Scientist: The target is a DUF3168 domain-containing protein from Lactobacillales: MNDQYIFDKAYTLIQQLGIDIYTYKQMNDVDYPFIEMSNTDTDRLITKSGSIQTISLSIDIWGLASERKNITTIKSMIIDILIRNFQVKESEIEDRILTDTSTTDTLLHGVLVVPIYLN

The starting minibinder is: GRLYEAVDSVVRFRLNGRDYRAVMFPRESRRSGRDSTYYTFAVLDEDGDILSEYDKERNRIYFYDSDGNLYLISLVDPERKIVEIRRIR

The two are predicted to dock like this:
Amino acid sequence: MNDQYIFDKAYTLIQQLGIDIYTYKQMNDVDYPFIEMSNTDTDRLITKSGSIQTISLSIDIWGLASERKNITTIKSMIIDILIRNFQVKESEIEDRILTDTSTTDTLLHGVLVVPIYLN
Amino acid sequence: GRLYEAVDSVVRFRLNGRDYRAVMFPRESRRSGRDSTYYTFAVLDEDGDILSEYDKERNRIYFYDSDGNLYLISLVDPERKIVEIRRIR
């Protein structure tokens, strides 16, 4: 099992929500909400018996400011999907919602970083 | 097909003695010269597994129940939040 397998499986499972997912920076003409899955990071923990590797999936959820309930729901469902399908380090999940005023529309930005054990 | 009212964007229903729920998400299109709202659904079984898939070419959402029967789910009255679940196989 490697990081590409975990990423591809997570993408396929989250895709079932019926919300657009992009694997790189979205440019123009989007429907809100949408999901970006563009980054992974690998950490290693050295133990007496060897090393433990984790991959951190970075998942971004973008929505209109008027749609906070939808963003919160999508975020929770993504977390549930990942916990049910992978060995997630649940205590280390990073989970934030930020307001973004850099564009004409005020947006909500859900930020998830989900660490998953590699077996 | 059977008609259900969505409460808090959720439709709860039973098929063949099993419980399901559909979570409804409004989608906002911000395309040049047009703004519009449409909806998508995620259908979950009793265990919380998502059963639905979006057929992008036909713009429709389908799912199978635990017995393998095939259904479509759609919003038929956006104002009253009436959802139709129609068996097609």
């Amino acid at each position: 099992m490697n990081d590409q397998y975990i990423f591809d499986k997570a993408y396929t499972l989250i895709q079932q929500l019926g919300i657009d997912i992009y694997t790189y920076k979205q440019m123009n003409d989007v429907d809100y909400p949408f999901i970006e899955m563009s980054n992974t990071d690998t950490d290693r923990l050295i133990t007496k018996s060897g090393s433990i590797q984790t991959i951190s999936l970075s998942i971004d959820i973008w929505g209109l400011a008027s749609e906070r309930k939808n963003i919160t729901t999508i975020k929770s469902m993504i977390i549930d999907i990942l916990i049910r399908n992978f060995q997630v380090k649940e205590s280390e999940i990073e989970d934030r919602i930020l307001t973004d005023t850099s564009t004409t529309d005020t947006l909500l930005h859900g930020v998830l970083v989900v660490p998953i054990y590699l077996n | 097909g059977r008609l259900y009212e969505a409460v808090d964007s959720v439709v709860r229903f039973r098929l063949n003695g099993r419980d399901y729920r559909a979570v409804m998400f409004p989608r906002e299109s911000r395309r040049s010269g047009r703004d519009s709202t449409y909806y998508t659904f995620a259908v979950l079984d009793e265990d919380g597994d998502i059963l639905s898939e979006y057929d992008k070419e036909r713009n429709r959402i389908y799912f199978y129940d635990s017995d393998g029967n095939l259904y479509l789910i759609s919003l038929v009255d956006p104002e009253r939040k009436i959802v139709e679940i129609r068996r097609i196989r």

All structures and binding outcomes here are computed, not measured.

Binder Phe25 rests on target Ile19, Ile74 and Met77; binder Glu28 pairs backbones with target Tyr32, beside Leu64 and Glu67. Characterise the outcome of p.Phe25Leu + p.Glu28Tyr.

Colleague: Greatly impaired predicted binding, with no reliable placement. Leucine offers that hydrophobic patch less surface, but either replacement could be responsible.

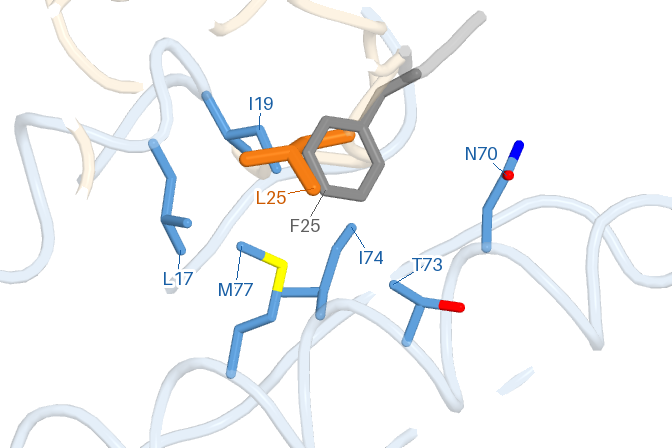
Replacement p.Phe25Leu on the earlier pose, old side chain gray and new orange, with target Ile19, Ile74 and Met77 in blue. Each close-up shows one of several predicted models, with close polar atoms joined by dashes; some don't hold up in repeat predictions, and the text doesn't count them.

Scientist: Binder loop residues Ser29, Arg30 and Arg31 contact target Asp29 through Tyr32. Would p.Ser29Trp + p.Arg30Lys + p.Arg31Ala outcompete the running best?

Colleague: No, it is predicted to lose, and its pose is uncertain. Removing a hydrogen bond and salt bridge to target Asp31 may contribute.

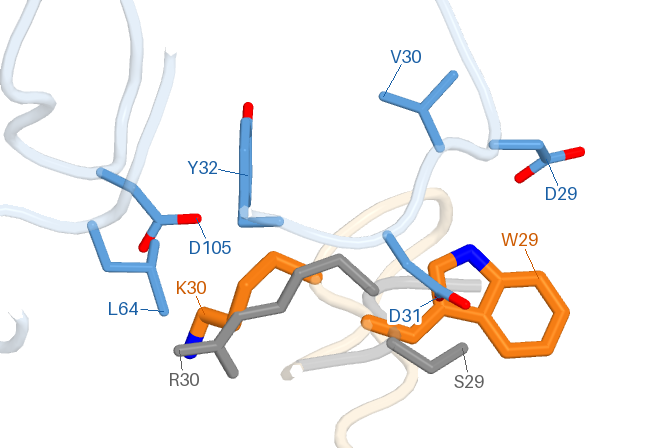
Replacements p.Ser29Trp + p.Arg30Lys near target Asp31 and Tyr32.

Scientist: Binder Phe25 covers the hydrophobic patch, Arg30 touches target Tyr32 and Leu64, and binder Glu53 has no steady partner. How would p.Phe25Asp + p.Arg30Ile + p.Glu53Asp change engagement?

Colleague: It sharply weakens modelled engagement, leaving no dependable pose. Burying aspartate's charge among hydrocarbons is probably costly.

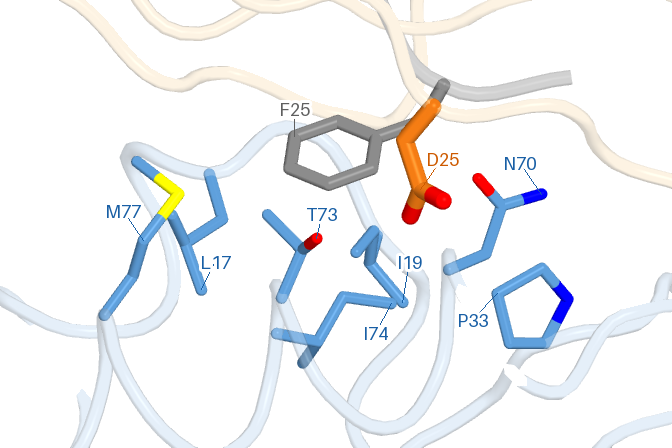
Replacement p.Phe25Asp overlaid near target Ile19 and Ile74.

Scientist: Binder Glu28 neighbours target Glu67, and binder Ala42 touches target Leu17; the binder's Thr40 grazes the surface and Glu53 is free. Is p.Glu28Ile + p.Thr40Leu + p.Ala42Met + p.Glu53Leu stronger or weaker?

Colleague: Neither; it is predicted about on par, so the starting design stays. Binder Ile28 removes a like-charge pairing and Met42 reaches target Met77, without evident net benefit.

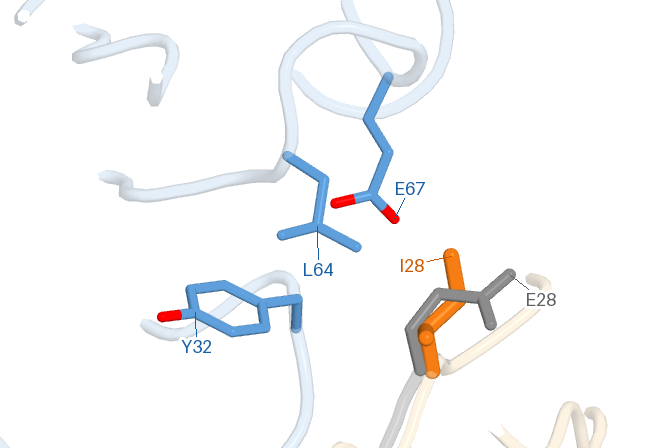
Replacement p.Glu28Ile beside target Tyr32, Leu64 and Glu67.

Scientist: Next to binder Phe25, Pro26 touches target Asn70, while binder Asp47 and Asp49 hold target Arg84. Report the expected outcome of p.Phe25Gln + p.Pro26Asn + p.Asp47Glu + p.Asp49Gln.

Colleague: Severely impaired binding is expected, with the placement unresolved. Sacrificing both hydrophobic packing and a salt bridge could explain it.

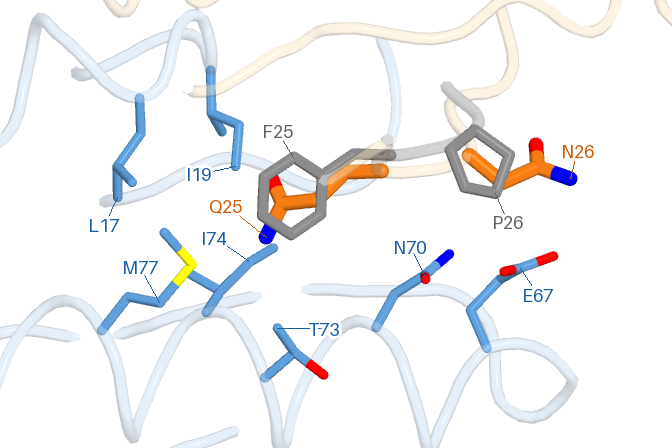
Replacements p.Phe25Gln + p.Pro26Asn overlaid near target Asn70 and Ile74.

Scientist: Binder Tyr38, Ser52 and Tyr54 respectively hydrogen-bond to target Asp31, brush Gln16 and cover Gly18. Characterise p.Tyr38Asn + p.Ser52Leu + p.Tyr54Ala.

Colleague: Greatly impaired predicted binding, without a trustworthy pose. The shorter residues probably cannot span the gaps the tyrosines fill.

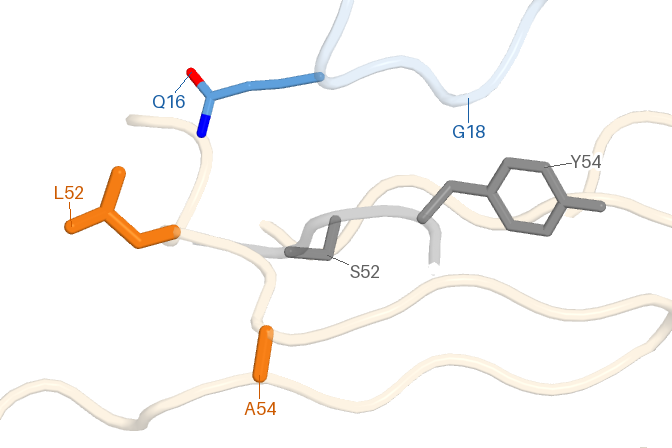
Replacements p.Ser52Leu + p.Tyr54Ala overlaid near target Gln16 and Gly18.

Scientist: With binder Phe25 on the patch and Glu28 near target Glu67, would p.Phe25Leu + p.Glu28Lys outcompete the running best?

Colleague: No, it is predicted to lose heavily. Lysine ought to suit an acidic neighbour, and no reliable structure explains the loss.

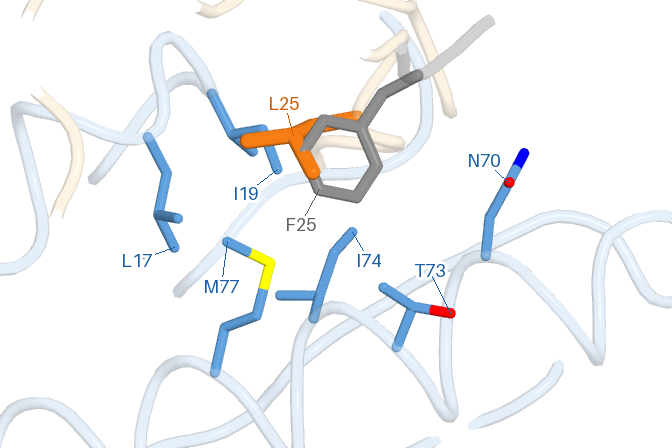
Replacement p.Phe25Leu overlaid near target Ile74 and Met77.

Scientist: Binder Pro26, Phe41 and Asp47 respectively meet target Asn70, Leu17 (faintly) and Arg84; binder Ile50 lies against target Gln16, Leu17 and Ile81. How would p.Pro26Gly + p.Phe41Val + p.Asp47Asn + p.Ile50Thr change engagement?

Colleague: It greatly weakens predicted engagement, and no pose is convincing. Glycine may loosen the strand, while threonine offers less hydrophobic surface.

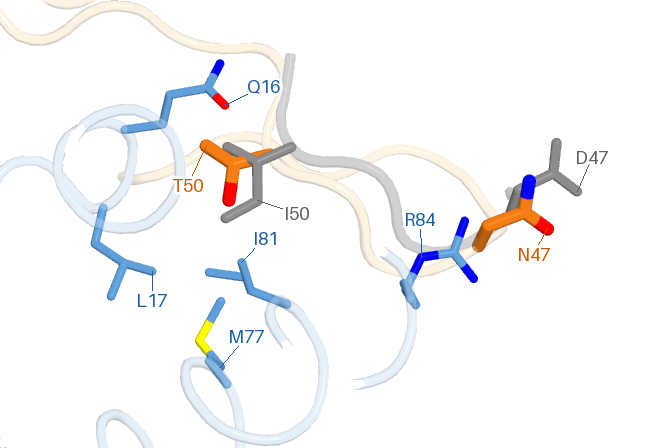
Replacements p.Asp47Asn + p.Ile50Thr overlaid near target Leu17, Ile81 and Arg84.

Scientist: Binder Arg27 touches target Ile19 and Pro33 and salt-bridges Asp20; binder Glu28 faces target Glu67. Is the p.Arg27Lys + p.Glu28Lys variant stronger or weaker?

Colleague: Stronger in the prediction, becoming the running best. Binder Lys27 keeps the bridge to target Asp20, while binder Lys28 keeps its backbone pairing and bridges target Glu67. Turning repulsion into attraction probably helps, although the replacements come together.

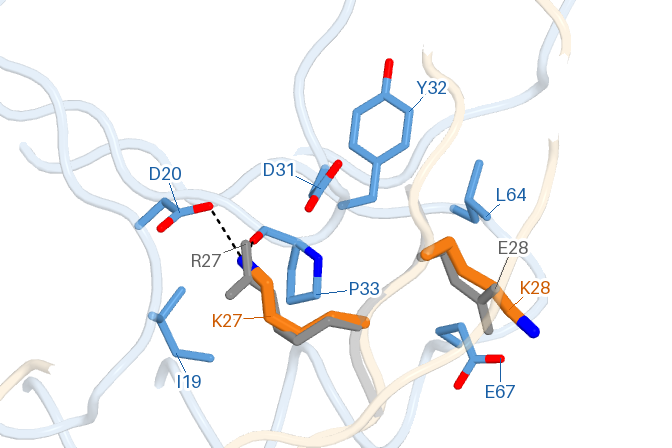
Replacements p.Arg27Lys + p.Glu28Lys near target Asp20 and Glu67.

Scientist: Binder Asp8 and Arg30 now bridge target Lys69 and Asp105 respectively; binder Phe41 and Ala42 border target Leu17. Report the expected outcome of p.Asp8Asn + p.Arg30Ala + p.Phe41Trp + p.Ala42Gly.

Colleague: Much poorer binding is expected, with no settled pose. Lost charges or a disturbed strand might contribute, but no replacement is isolated.

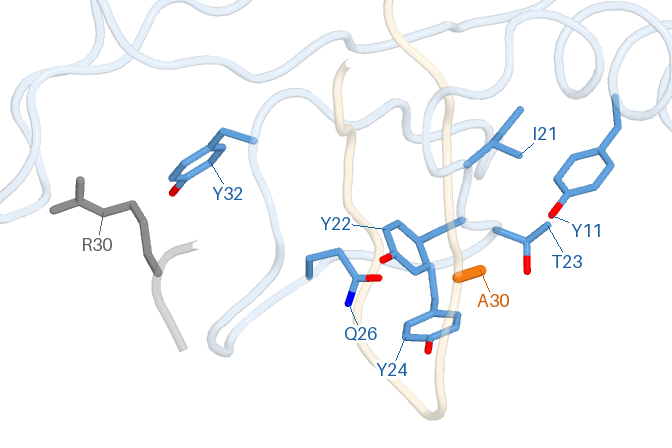
Replacement p.Arg30Ala overlaid with target Tyr24 and Tyr32.

Scientist: Binder Phe25 still covers the patch, and Pro78 lacks steady contact. Characterise p.Phe25Leu + p.Pro78Asp.

Colleague: Greatly impaired predicted binding. Without a reliable placement, the cause remains unclear.

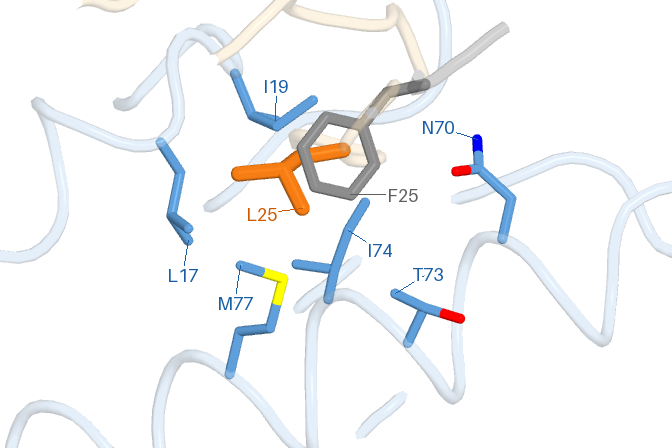
Replacement p.Phe25Leu overlaid near target Ile19, Ile74 and Met77.

Scientist: Unlike binder Phe25, Arg2 and Glu53 have no lasting target partners. Would p.Arg2Glu + p.Phe25Leu + p.Glu53Val outcompete the running best?

Colleague: Yes, it is predicted to, and all three replacements carry forward. Binder Leu25 touches only target Ile74, and binder Lys27 shifts from target Asp20 to Gly18 and Ile19. Binder Glu2 and Val53 remain unengaged. The contacts don't explain why leucine fares better here; its effect may depend on the surrounding sequence.

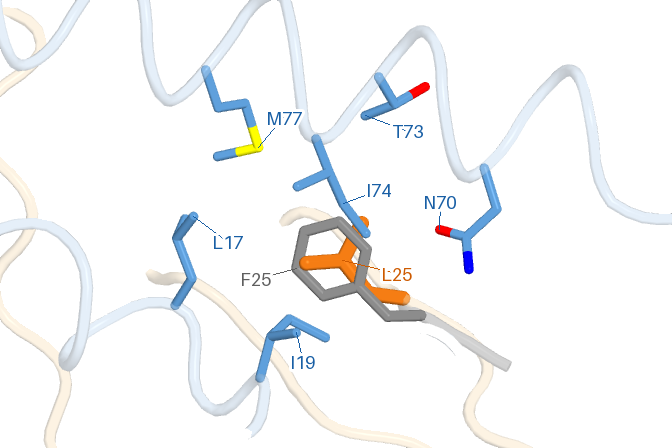
Replacement p.Phe25Leu near target Ile19, Ile74 and Met77.

Scientist: Binder Ile61, Pro78 and Ile88 make no consistent target contact. How would p.Ile61Asn + p.Pro78Asp + p.Ile88Val change engagement?

Colleague: It leaves modelled engagement about unchanged, and the running best stays. The new residues also lack partners, which probably explains the tolerance, although binder Leu25 slips off target Ile74.

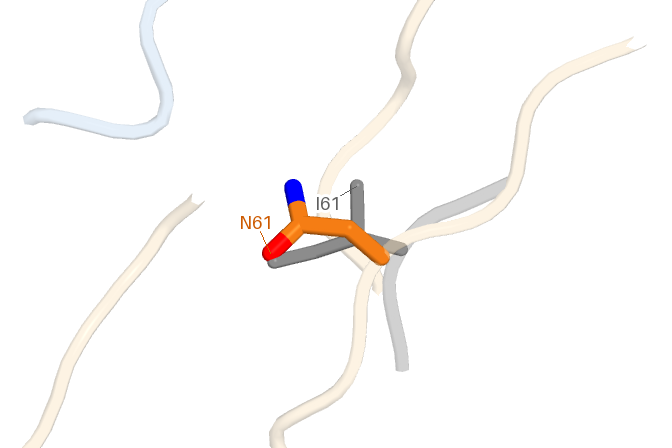
Replacement p.Ile61Asn, with no target residue nearby.

Scientist: Binder Leu25, Lys27 and Lys28 respectively meet target Ile74, Ile19 and Glu67; binder Gly48 skims target Arg84. Is p.Leu25Phe + p.Lys27Arg + p.Lys28Tyr + p.Gly48Asn stronger or weaker?

Colleague: Weaker, by prediction. Phenylalanine covers more of the patch and arginine bridges target Asp20, but tyrosine trades the salt bridge with target Glu67 for a hydrogen bond. Backbone hydrogen bonds to target Asn70 and Gln16 also disappear. Those losses may outweigh the gains.

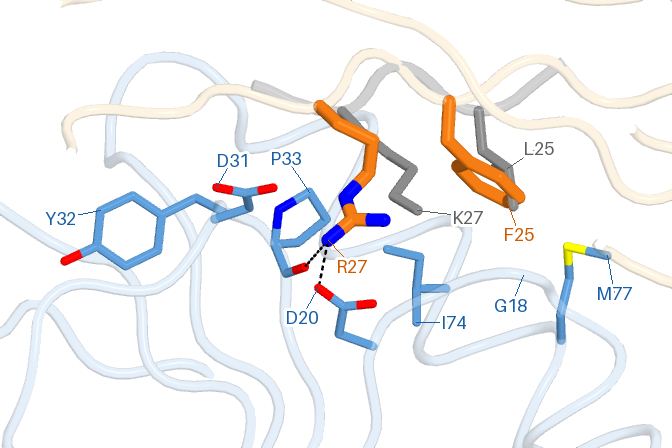
Replacements p.Leu25Phe + p.Lys27Arg near target Asp20, Ile74 and Met77.

Scientist: Binder Arg30 bridges target Asp105, whereas binder Ser9, Ile61 and Ile88 lack steady partners. Report the expected outcome of p.Ser9Asn + p.Arg30Ala + p.Ile61Asn + p.Ile88Val.

Colleague: Improved binding is expected, making this variant the running best. Binder Ala30 nestles against target Asp29 and Val30, its backbone bonding to target Asp31. Binder Arg34 reaches target Val30 and Tyr32, though binder Arg31 loses its salt bridge. A smaller residue may let the loop settle, but alanine's contribution is not isolated.

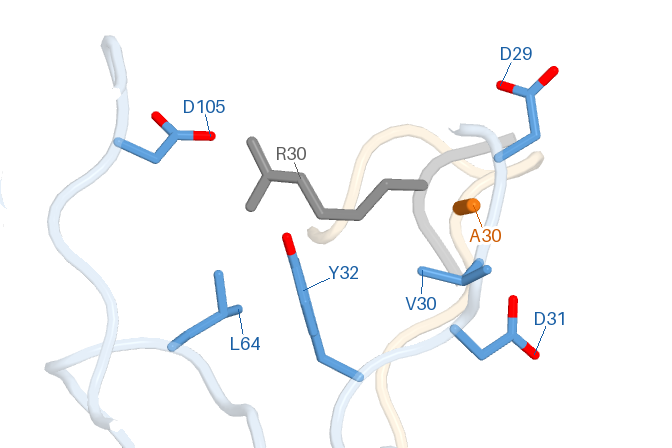
Replacement p.Arg30Ala near target Asp29, Val30 and Asp31.

Scientist: Binder Lys27 hydrogen-bonds to target Gly18's backbone, and binder Tyr38 to target Asp31. Characterise p.Lys27Met + p.Tyr38Asn.

Colleague: Severely impaired predicted binding. Binder Met27 touches target Pro33 instead, while binder Asn38 and Arg34 disengage. Methionine's side chain cannot donate a hydrogen bond, and asparagine is probably too short.

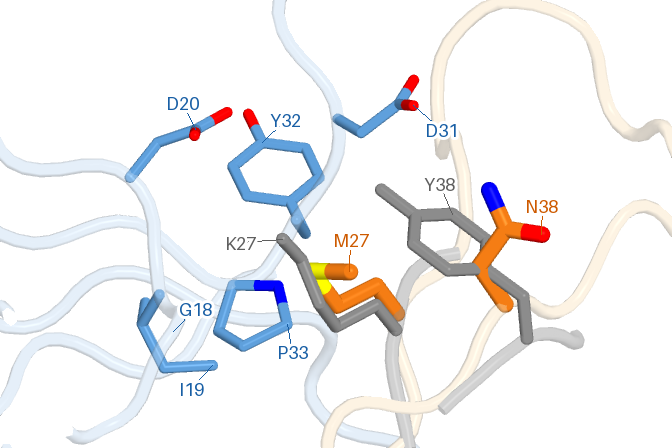
Replacements p.Lys27Met + p.Tyr38Asn near target Gly18, Asp31 and Pro33.

Scientist: Binder Leu25 now contacts target Ile19 and Ile74, and binder Ala42 target Leu17. Would p.Leu25Arg + p.Ala42Val outcompete the running best?

Colleague: No, it is predicted to fall far behind, with no credible pose. Charge on the hydrophobic patch is the likelier cause, since an earlier variant tolerates methionine at binder position 42.

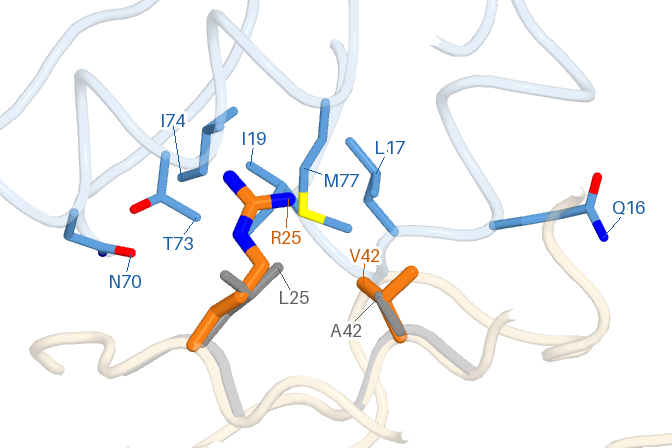
Replacements p.Leu25Arg + p.Ala42Val overlaid near target Leu17, Ile19 and Ile74.

Scientist: Binder Pro26, Gly48 and Ile50 respectively hold target Asn70, graze Arg84, and cover Gln16 and Leu17. How would p.Pro26Tyr + p.Gly48Tyr + p.Ile50Tyr change engagement?

Colleague: It drastically weakens computed engagement, leaving the placement uncertain. Three bulky rings may crowd the interface or distort the backbone.

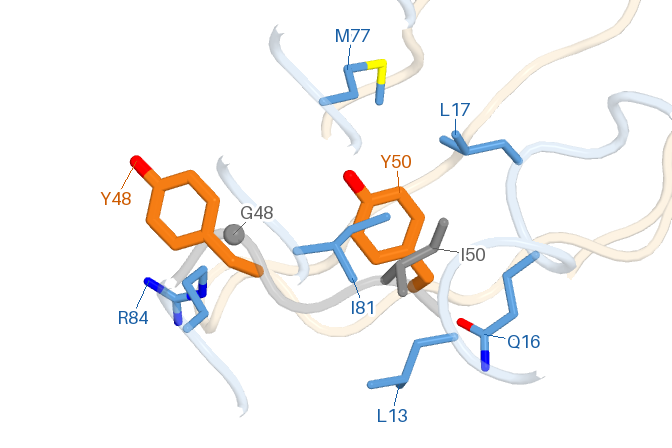
Replacements p.Gly48Tyr + p.Ile50Tyr near target Leu17, Ile81 and Arg84.

Scientist: Given those same contacts for binder Gly48 and Ile50, is p.Gly48Tyr + p.Ile50Asn stronger or weaker?

Colleague: Far weaker, by prediction. Binder Tyr48 only brushes target Arg84, binder Asn50 scarcely reaches target Gln16 and Leu17, and binder Leu25 loses its packing. A polar residue at position 50 plausibly removes a hydrophobic anchor, though tyrosine may also strain the loop.

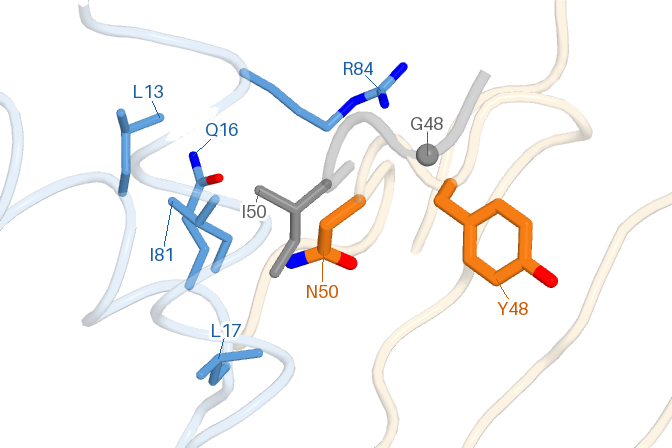
Replacements p.Gly48Tyr + p.Ile50Asn near target Gln16, Leu17 and Arg84.

Scientist: Which design is best overall?

Colleague: The one carrying p.Arg2Glu + p.Ser9Asn + p.Phe25Leu + p.Arg27Lys + p.Glu28Lys + p.Arg30Ala + p.Glu53Val + p.Ile61Asn + p.Ile88Val. It is predicted to bind far better than the start, with a confidently modelled interface.

Its sequence is: GELYEAVDNVVRFRLNGRDYRAVMLPKKSARSGRDSTYYTFAVLDEDGDILSVYDKERNRNYFYDSDGNLYLISLVDPERKIVEIRRVR

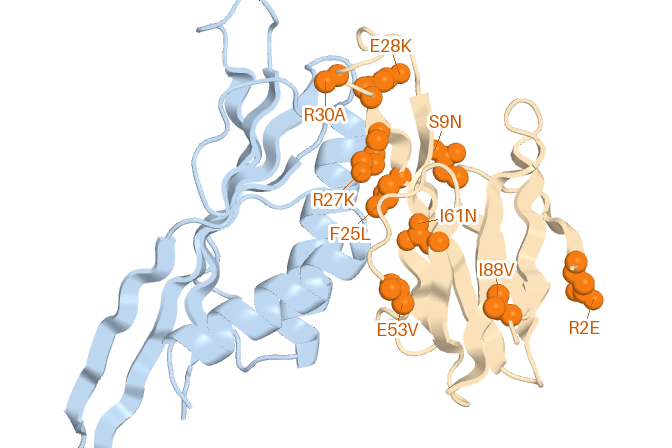
The final complex, target pale blue and binder pale orange, with changed side chains as orange spheres.

Scientist: What does this target want from a binder?

Colleague: The predictions favor hydrophobic side chains at binder positions 23, 25, 42, 44 and 50, covering target Leu17, Ile19, Ile74 and Met77. Alongside, they favor binder Pro26 against target Asn70, a hydrogen-bonding lysine at 27, and another lysine at 28, near target Glu67 and backbone-paired with target Tyr32. Small binder Ala30 and long Tyr38 suit the target loop around Asp31. Binder Tyr54 covers target Gly18, and binder Asp8 and Asp49 complement target Lys69 and Arg84.

They disfavor charged or polar residues at binder position 25, polar or bulky aromatic ones at 50, replacing Pro26, and shortening Tyr38. Because every variant combines replacements, each preference remains an inference.